# Fitting an antibody to a mixed surface on a YdhG-like protein

A surface that intermingles hydrophobic side chains, exposed backbone and positive charges poses a compound problem. A binder must cover the nonpolar parts while finding partners for the polar groups it shields from water. Here the surface belonged to a YdhG-like domain-containing protein from Actinomycetes, and the binder was an antibody Fv. All structures and binding outcomes were predicted by computation, and none was measured.

Target sequence: MTMNRNSEVDAFMETVGHPQKEAVEYLRAVILEAEPELTEQVKWNAPSFCRDGTDRITFQLKSRDVQLIFHRGVAVKDDAATFSFEDPSGLLKWRTADRGLVTFKDLDDIKAHEEAFVGLVGRWVRA

Starting antibody: VH: EVQLVESGAEVKKPGSSVKVSCKASGGSFGSYQYSWVRQAPGQGLEWMGGIVLFLGTTNYAQKFQGRVTITADRSTSTVYMELSGLRSEDTAVYYCARGPHPDEDTKETLWGRGTLVTVSS VL: QSVLTQPPSASGTPGQRVTISCSGSSSNIGGSDVYWYQQLPGTAPKLLIYRNNQRPSGVPDRFSGSKSGTSASLAISGLRSEDEADYYCATWDNRIQDFVFGGGTKLTVL

In silico complex, binder last:
Amino acid sequence: MTMNRNSEVDAFMETVGHPQKEAVEYLRAVILEAEPELTEQVKWNAPSFCRDGTDRITFQLKSRDVQLIFHRGVAVKDDAATFSFEDPSGLLKWRTADRGLVTFKDLDDIKAHEEAFVGLVGRWVRA
Amino acid sequence: EVQLVESGAEVKKPGSSVKVSCKASGGSFGSYQYSWVRQAPGQGLEWMGGIVLFLGTTNYAQKFQGRVTITADRSTSTVYMELSGLRSEDTAVYYCARGPHPDEDTKETLWGRGTLVTVSS
Amino acid sequence: QSVLTQPPSASGTPGQRVTISCSGSSSNIGGSDVYWYQQLPGTAPKLLIYRNNQRPSGVPDRFSGSKSGTSASLAISGLRSEDEADYYCATWDNRIQDFVFGGGTKLTVL
């Protein structure tokens, strides 16, 4: 059990309908354990991970795969067009200059890339 | 004041498509989420789907999955809903609605006036 | 049939208190915030209640919402003739991953 776990997100996940629910829960635990300074909440009908009051990583539960949105929150960023972030793992697929997706097919896919993913999360939440 | 202005009423044949627009006034367009809700004559409200602009995500009600597409154009502050494969039961008023800004304490939802779409042969 | 069940009609006289129920399940009302909408004849819906029991700016305090278990209620005290409208509860259903409306309640002021 991690100190940053939120019982409201636990309750939300109890009723989630998702074909990869076990994998989603595993990945949620990986994120929280890797980054103790993150907090979590339910936002946009999904678990969302926050640092310093800003949502940074949010699940997309409507996808059949296990999908996370890496983003910089709702506030307009004045440096969005010049934002630069290096991802040597190749896990992050960019949708805009400062927003990207990470997608895993299933639990085995997560476990196969877990070390690289943890590194990505740590670099991302500090960017 | 902030308004949601929808495109005008349309008459469509079965099997065709309709695309309704919803123009938002009043800044911060990209920080909101928008929904489409329809109401057939004499019937209740039915959620069709929505878009969360700053996440770049859409969510479609299961009933409309495969027939509905929701998009946005930031340059014109406009949200669109396109419904394909129209049938007579798709005759309804189509509303756009804007949810509250996530960083504001205000919890208001704004609604357009609605666009009547009539599907007849 | 709606996922959320409301009585199809309700009535009261001016000054009376009326309540409108909304029944759901653990995957919707039980775990998600409930919203209430008022729709006056010929108009777009208007938000009355959000997050179970909160009123937006401009909504009179005679409208109140509550939630217990898998059920929600809208209460209208000091009933007025202008309250004659359709009322809808709505919430997120986490199992089917859809936003859902109740079937609506037509309130008549006698």

Numbering is sequential along each chain. Antibody residues are marked heavy or light.

At the outset, heavy F54 and L55 of CDR-H2 lay against target W44, with their backbone hydrogen-bonded to target R99. In CDR-L3, light N94 met the helix bearing target F12 and T15, while light D98 formed a salt bridge with target K62. Each step altered the current lead, the best design up to that point, and was compared with it.

## Heavy H101E+P102G and light Q54K

Heavy H101E+P102G in CDR-H3, together with light Q54K in CDR-L2, was predicted to improve binding, and the variant became the current lead. Heavy P102 had rested against target V74, whereas the glycine only grazed target W44. Neither of the other positions made a lasting contact before or after.

Glycine may have let the loop relax, but the contacts did not explain the gain, and no single substitution could be credited.

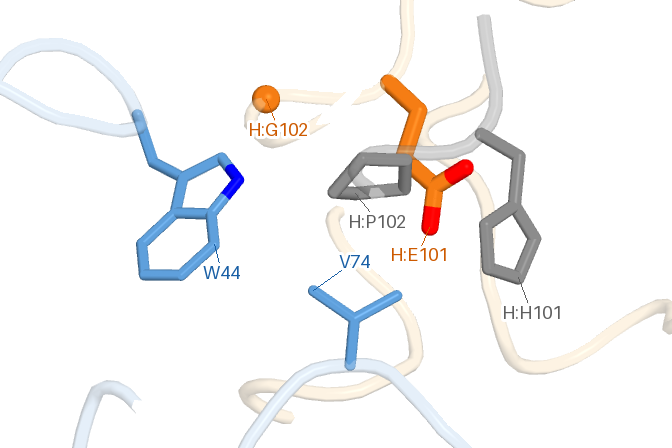
Heavy H101E+P102G near target W44 and V74, with the old binder overlaid on the new pose; old side chains are gray, new ones orange and target residues blue. In every panel, a dashed line is a polar contact in that particular model; a bond that most other predictions lack is treated as absent in the text.

## Heavy S31E

With heavy S31E in CDR-H1, the modelled interface held roughly level, so serine stayed. It had hydrogen-bonded to the backbone of target V74. The longer glutamate lay along target V74 and V76 and bonded to the latter's backbone instead, apparently an even exchange.

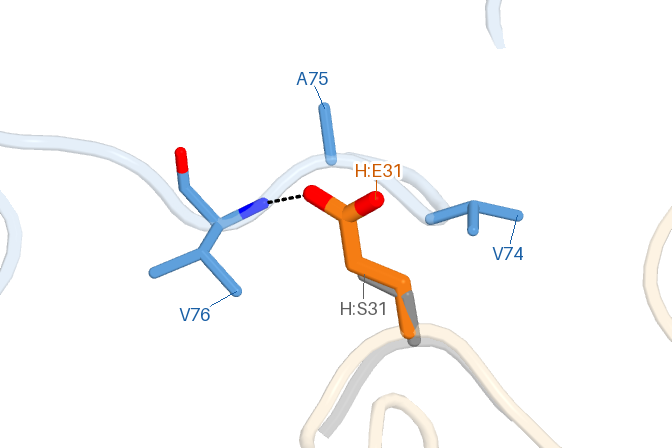
Heavy S31E beside target V74, A75 and V76.

## Heavy L55F

Heavy L55F was predicted to impair binding severely and was discarded. The leucine had nestled among target W44, I69 and H71. Phenylalanine kept these neighbors and added target T58, but its backbone no longer bonded to target R99. Heavy S31 also lost its bond to target V74, and heavy T57 left target Q60. The larger, rigid ring probably fitted only by displacing its surroundings.

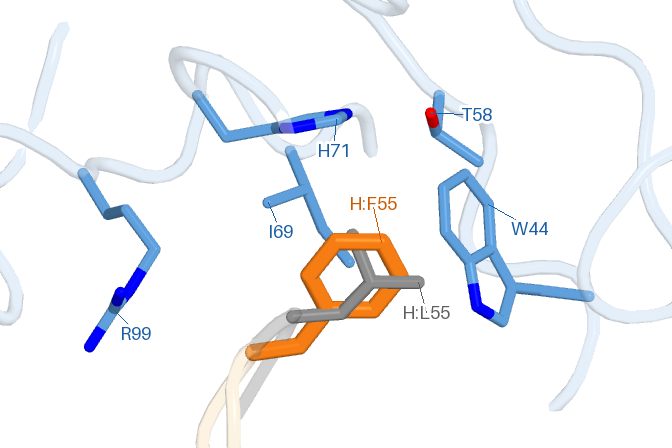
Heavy L55F among target W44, T58, I69, H71 and R99.

## Heavy F54I

Predicted binding was essentially unchanged by heavy F54I, which was not adopted. Isoleucine preserved the contacts with target W44 and V74 and the backbone bond to target R99, and it also reached target G73. Nearby, heavy V52 came against target W44 and heavy L55 against target T58. An aromatic ring thus seemed dispensable here.

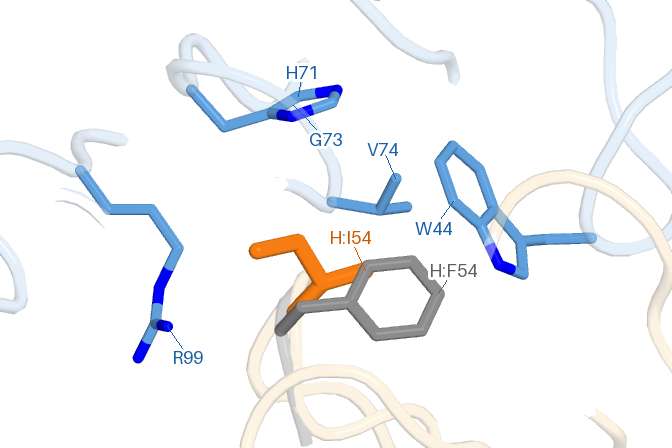
Heavy F54I with target W44, H71, G73, V74 and R99.

## Heavy N59Y

The modelled interface deteriorated with heavy N59Y in CDR-H2, and asparagine was retained. It had lain against target K62. Tyrosine touched both that lysine and target Q60, but heavy T57 lost its own contact with the glutamine, suggesting that the ring crowded out a neighbor.

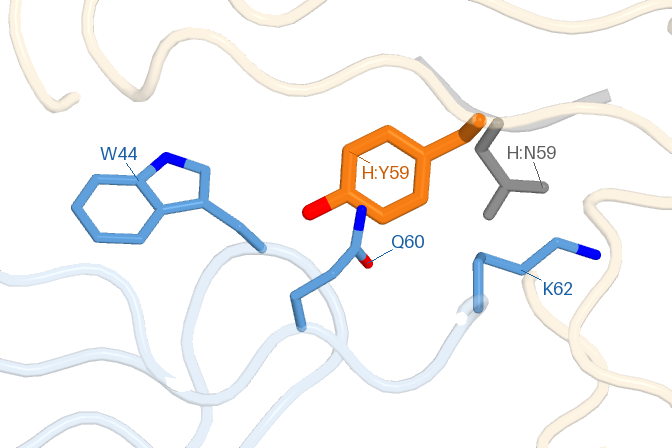
Heavy N59Y near target W44, Q60 and K62.

## Heavy Q33Y+T57L and light N94V

Combining heavy Q33Y+T57L with light N94V was predicted to impair binding greatly, and the lead stood. No reliable binding arrangement emerged. In the lead, heavy Q33 skimmed target W44, and heavy T57 rested on target Q60 and I69.

Light N94 had more to lose. It fitted against target F12, V16 and T15, hydrogen-bonded to T15 and the F12 backbone, and paired its own backbone with target G17. Valine cannot make side-chain hydrogen bonds, although either bulkier heavy residue could also have been responsible.

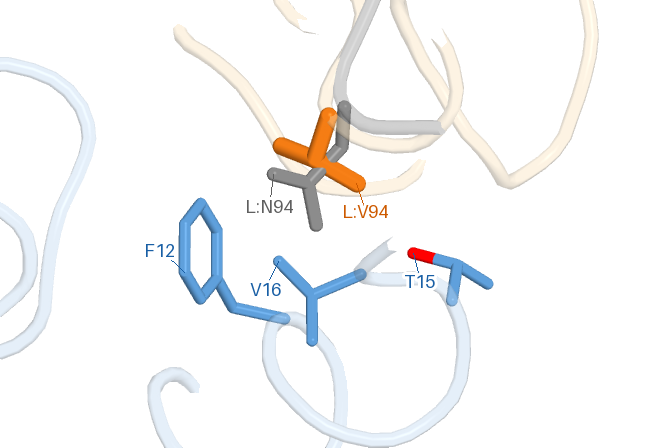
Light N94V with target F12, T15 and V16.

## Heavy E101H+G102P+K107Y

Under heavy E101H+G102P+K107Y, the modelled interface deteriorated sharply, and the set was dropped. The restored proline touched target K43, W44 and V74 and made a backbone bond to K43, where glycine had hardly engaged. The histidine brushed target V74, and heavy position 107 made no steady contact as either residue.

These added contacts did not explain the loss. It was consistent with a benefit from the earlier CDR-H3 substitutions, but the accompanying tyrosine prevented a clean test.

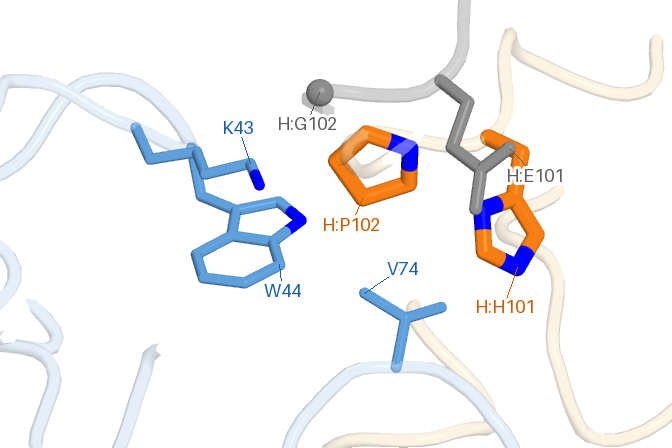
Heavy E101H+G102P near target K43, W44 and V74.

## Light R95K

Light R95K in CDR-L3 made no appreciable difference to predicted binding and was not carried forward. Both positive side chains only skirted target T15 and G17, as might be expected at a tolerant edge. Elsewhere, the backbone bond from heavy F54 to target R99 disappeared without evident cost.

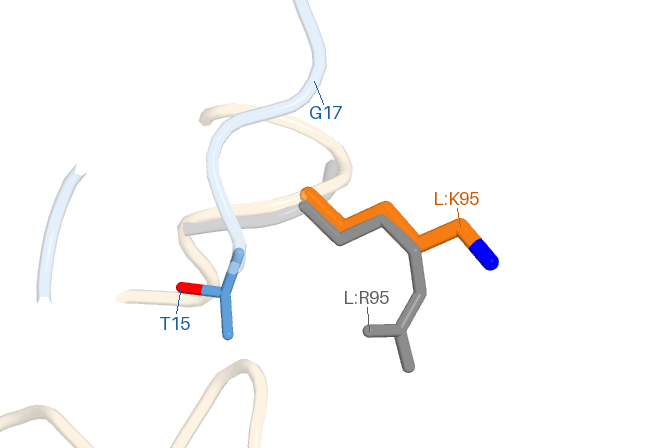
Light R95K beside target T15 and G17.

## Heavy L55K

Heavy L55K was predicted to impair binding drastically, so leucine remained. The variant could not be placed on the target with confidence. In the leucine's position, lysine would bring a charge among target W44, I69 and H71, close to the positive target R99. Together with the phenylalanine result, this suggested a site selective for both shape and nonpolar character.

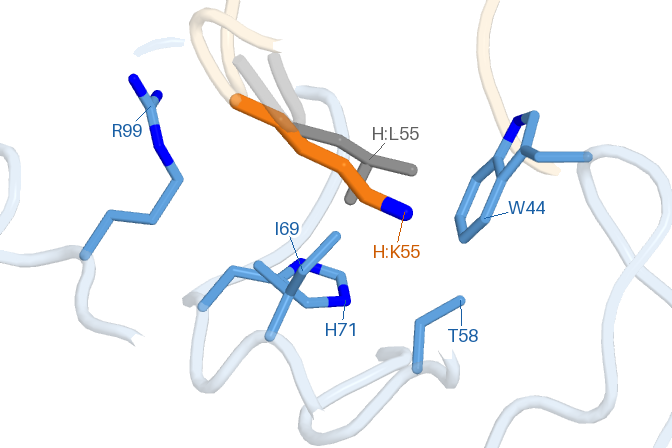
Heavy L55K overlaid on the earlier design's pose, with target W44, T58, I69, H71 and R99.

## Light F99W

The modelled interface improved with light F99W in CDR-L3, giving a new current lead. Phenylalanine had made no persistent target contact, and tryptophan just reached target N45. The backbone bond to target R99 also shifted from heavy F54 to heavy L53. So faint a new contact hardly accounted for the gain, and the larger ring may instead have helped to seat the loops.

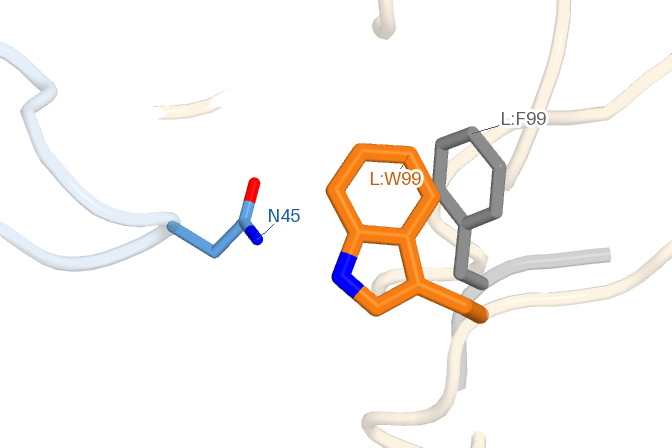
Light F99W near target N45.

## Heavy L53E+N59V and light N94T

Heavy L53E+N59V with light N94T was predicted to impair binding profoundly and was rejected. No dependable pose was found. In the lead, the heavy L53 backbone bonded to target R99, and heavy N59 now hydrogen-bonded to target K62. Valine could not supply the latter bond, and threonine might not reproduce the amide's reach to target F12 and T15. Their effects could not be separated from that of the added charge.

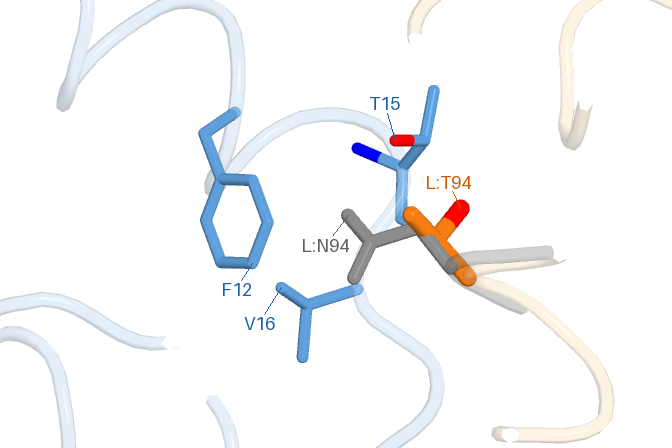
Light N94T overlaid on the earlier design's pose, with target F12, T15 and V16.

## Heavy L55I+G56Y and light N94D

A steep deterioration of the modelled interface followed heavy L55I+G56Y with light N94D, leaving the lead in place. This variant also lacked a credible pose. Isoleucine moved the side-chain branch at the position facing target W44, I69 and H71. Tyrosine added bulk where glycine had just approached target R99. Aspartate resembles asparagine in shape but cannot ordinarily donate a side-chain hydrogen bond, as a backbone carbonyl such as that of target F12 requires. Any of these could have contributed.

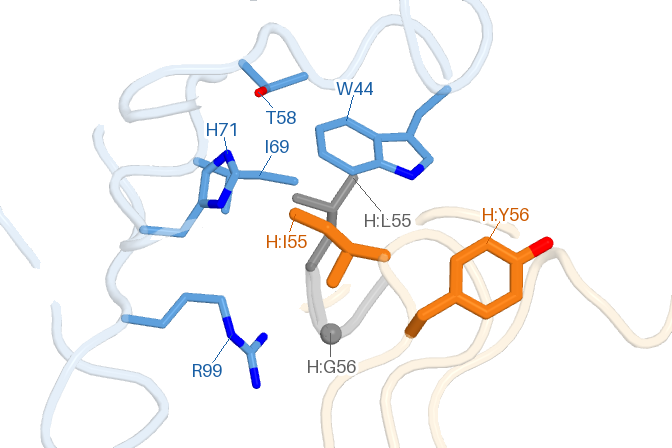
Heavy L55I+G56Y with target W44, T58, I69, H71 and R99.

## Heavy S31A+L55Y and light N94K

Heavy S31A+L55Y plus light N94K was predicted to impair binding by a wide margin and was set aside. The antibody adopted a different pose. Alanine lost the serine's hold on target V74, and lysine kept none of the asparagine's contacts around target F12 and T15. Tyrosine still touched target W44 and I69, but not H71 or R99. With the whole binder repositioned, no one substitution could be blamed.

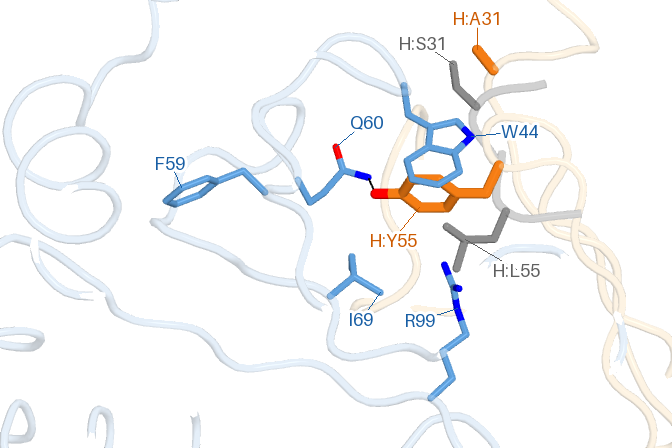
Heavy S31A+L55Y, with the old binder overlaid on the new pose, near target W44, F59, Q60, I69 and R99.

## Heavy F54V

Heavy F54V was predicted to improve binding and entered the current lead. Valine kept target W44 and V74 and added target G73. Heavy V52 gained contact with target W44 and heavy L55 with target T58, while heavy L53 lost its backbone bond to target R99.

A smaller side chain may have let CDR-H2 settle closer. Yet isoleucine had gained the same contacts without benefit, albeit before light F99W was present, so contacts alone did not explain valine's advantage.

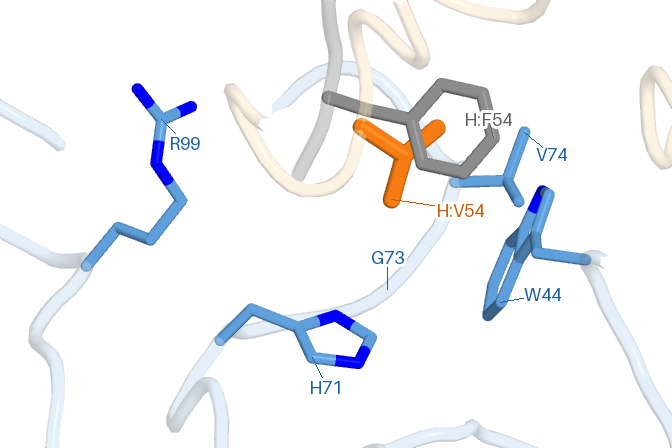
Heavy F54V with target W44, H71, G73, V74 and R99.

## Heavy T58S and light I96V+D98N

With heavy T58S and light I96V+D98N, the modelled interface deteriorated, and the lead was kept. Serine gave up a marginal contact with target Q60, while valine, like isoleucine, merely brushed target K62. Asparagine reduced the salt bridge with that lysine to a hydrogen bond. Heavy Y60 also lost its backbone bond to the lysine, and heavy T57 parted from target Q60 and I69. Losing the charge pair was a plausible cause, though it was not tested alone.

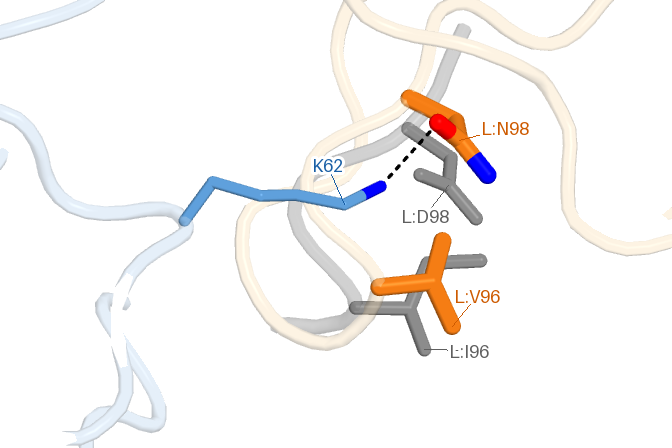
Light I96V+D98N beside target K62.

## The resulting design

The best design overall carried heavy F54V+H101E+P102G and light Q54K+F99W. Its interface was modelled with confidence, and its predicted binding was far better than at the start.

Final antibody: VH: EVQLVESGAEVKKPGSSVKVSCKASGGSFGSYQYSWVRQAPGQGLEWMGGIVLVLGTTNYAQKFQGRVTITADRSTSTVYMELSGLRSEDTAVYYCARGPEGDEDTKETLWGRGTLVTVSS VL: QSVLTQPPSASGTPGQRVTISCSGSSSNIGGSDVYWYQQLPGTAPKLLIYRNNKRPSGVPDRFSGSKSGTSASLAISGLRSEDEADYYCATWDNRIQDWVFGGGTKLTVL

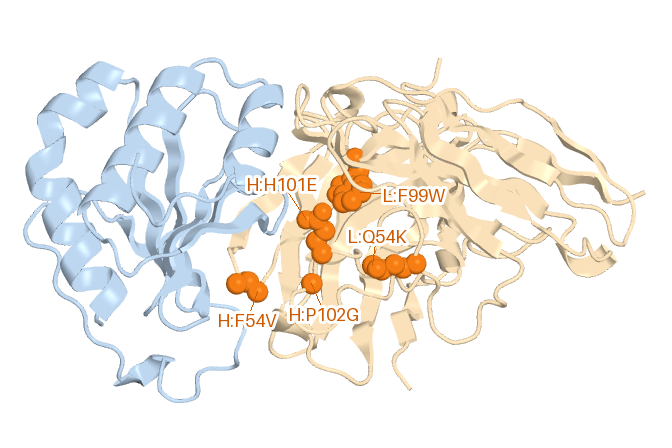
The final complex, with the target pale blue, the binder pale orange and the side chains that differ from the start as orange spheres.

## What the target favored

The predictions favored compact hydrophobic side chains around target W44: valine at heavy 52 and 54, and leucine at heavy 55, where it also met target T58, I69 and H71 and bonded through its backbone to target R99. Heavy T57 covered target Q60 and I69.

Polar partners surrounded this core. Target K62 was held by light D98, heavy N59 and the heavy Y60 backbone, and target K43 formed a salt bridge with heavy D103. Light N94 supplied an amide to target F12 and T15. Every variant replacing it fared far worse in the models, though always with other substitutions. Light W92 lay against target N45, with the favored light W99 at the margin. Like charges remained close at heavy R74 and target R99, and at heavy D103 and target D55, but relieving them went untested.

The predictions argued against an aromatic ring or positive charge at heavy 55, a bulky ring at heavy 59 and, less conclusively, removing the charge at light 98 or restoring histidine and proline at heavy 101 and 102. They favored a close fit that preserved neighboring interactions, since extra contacts alone did not ensure better predicted binding.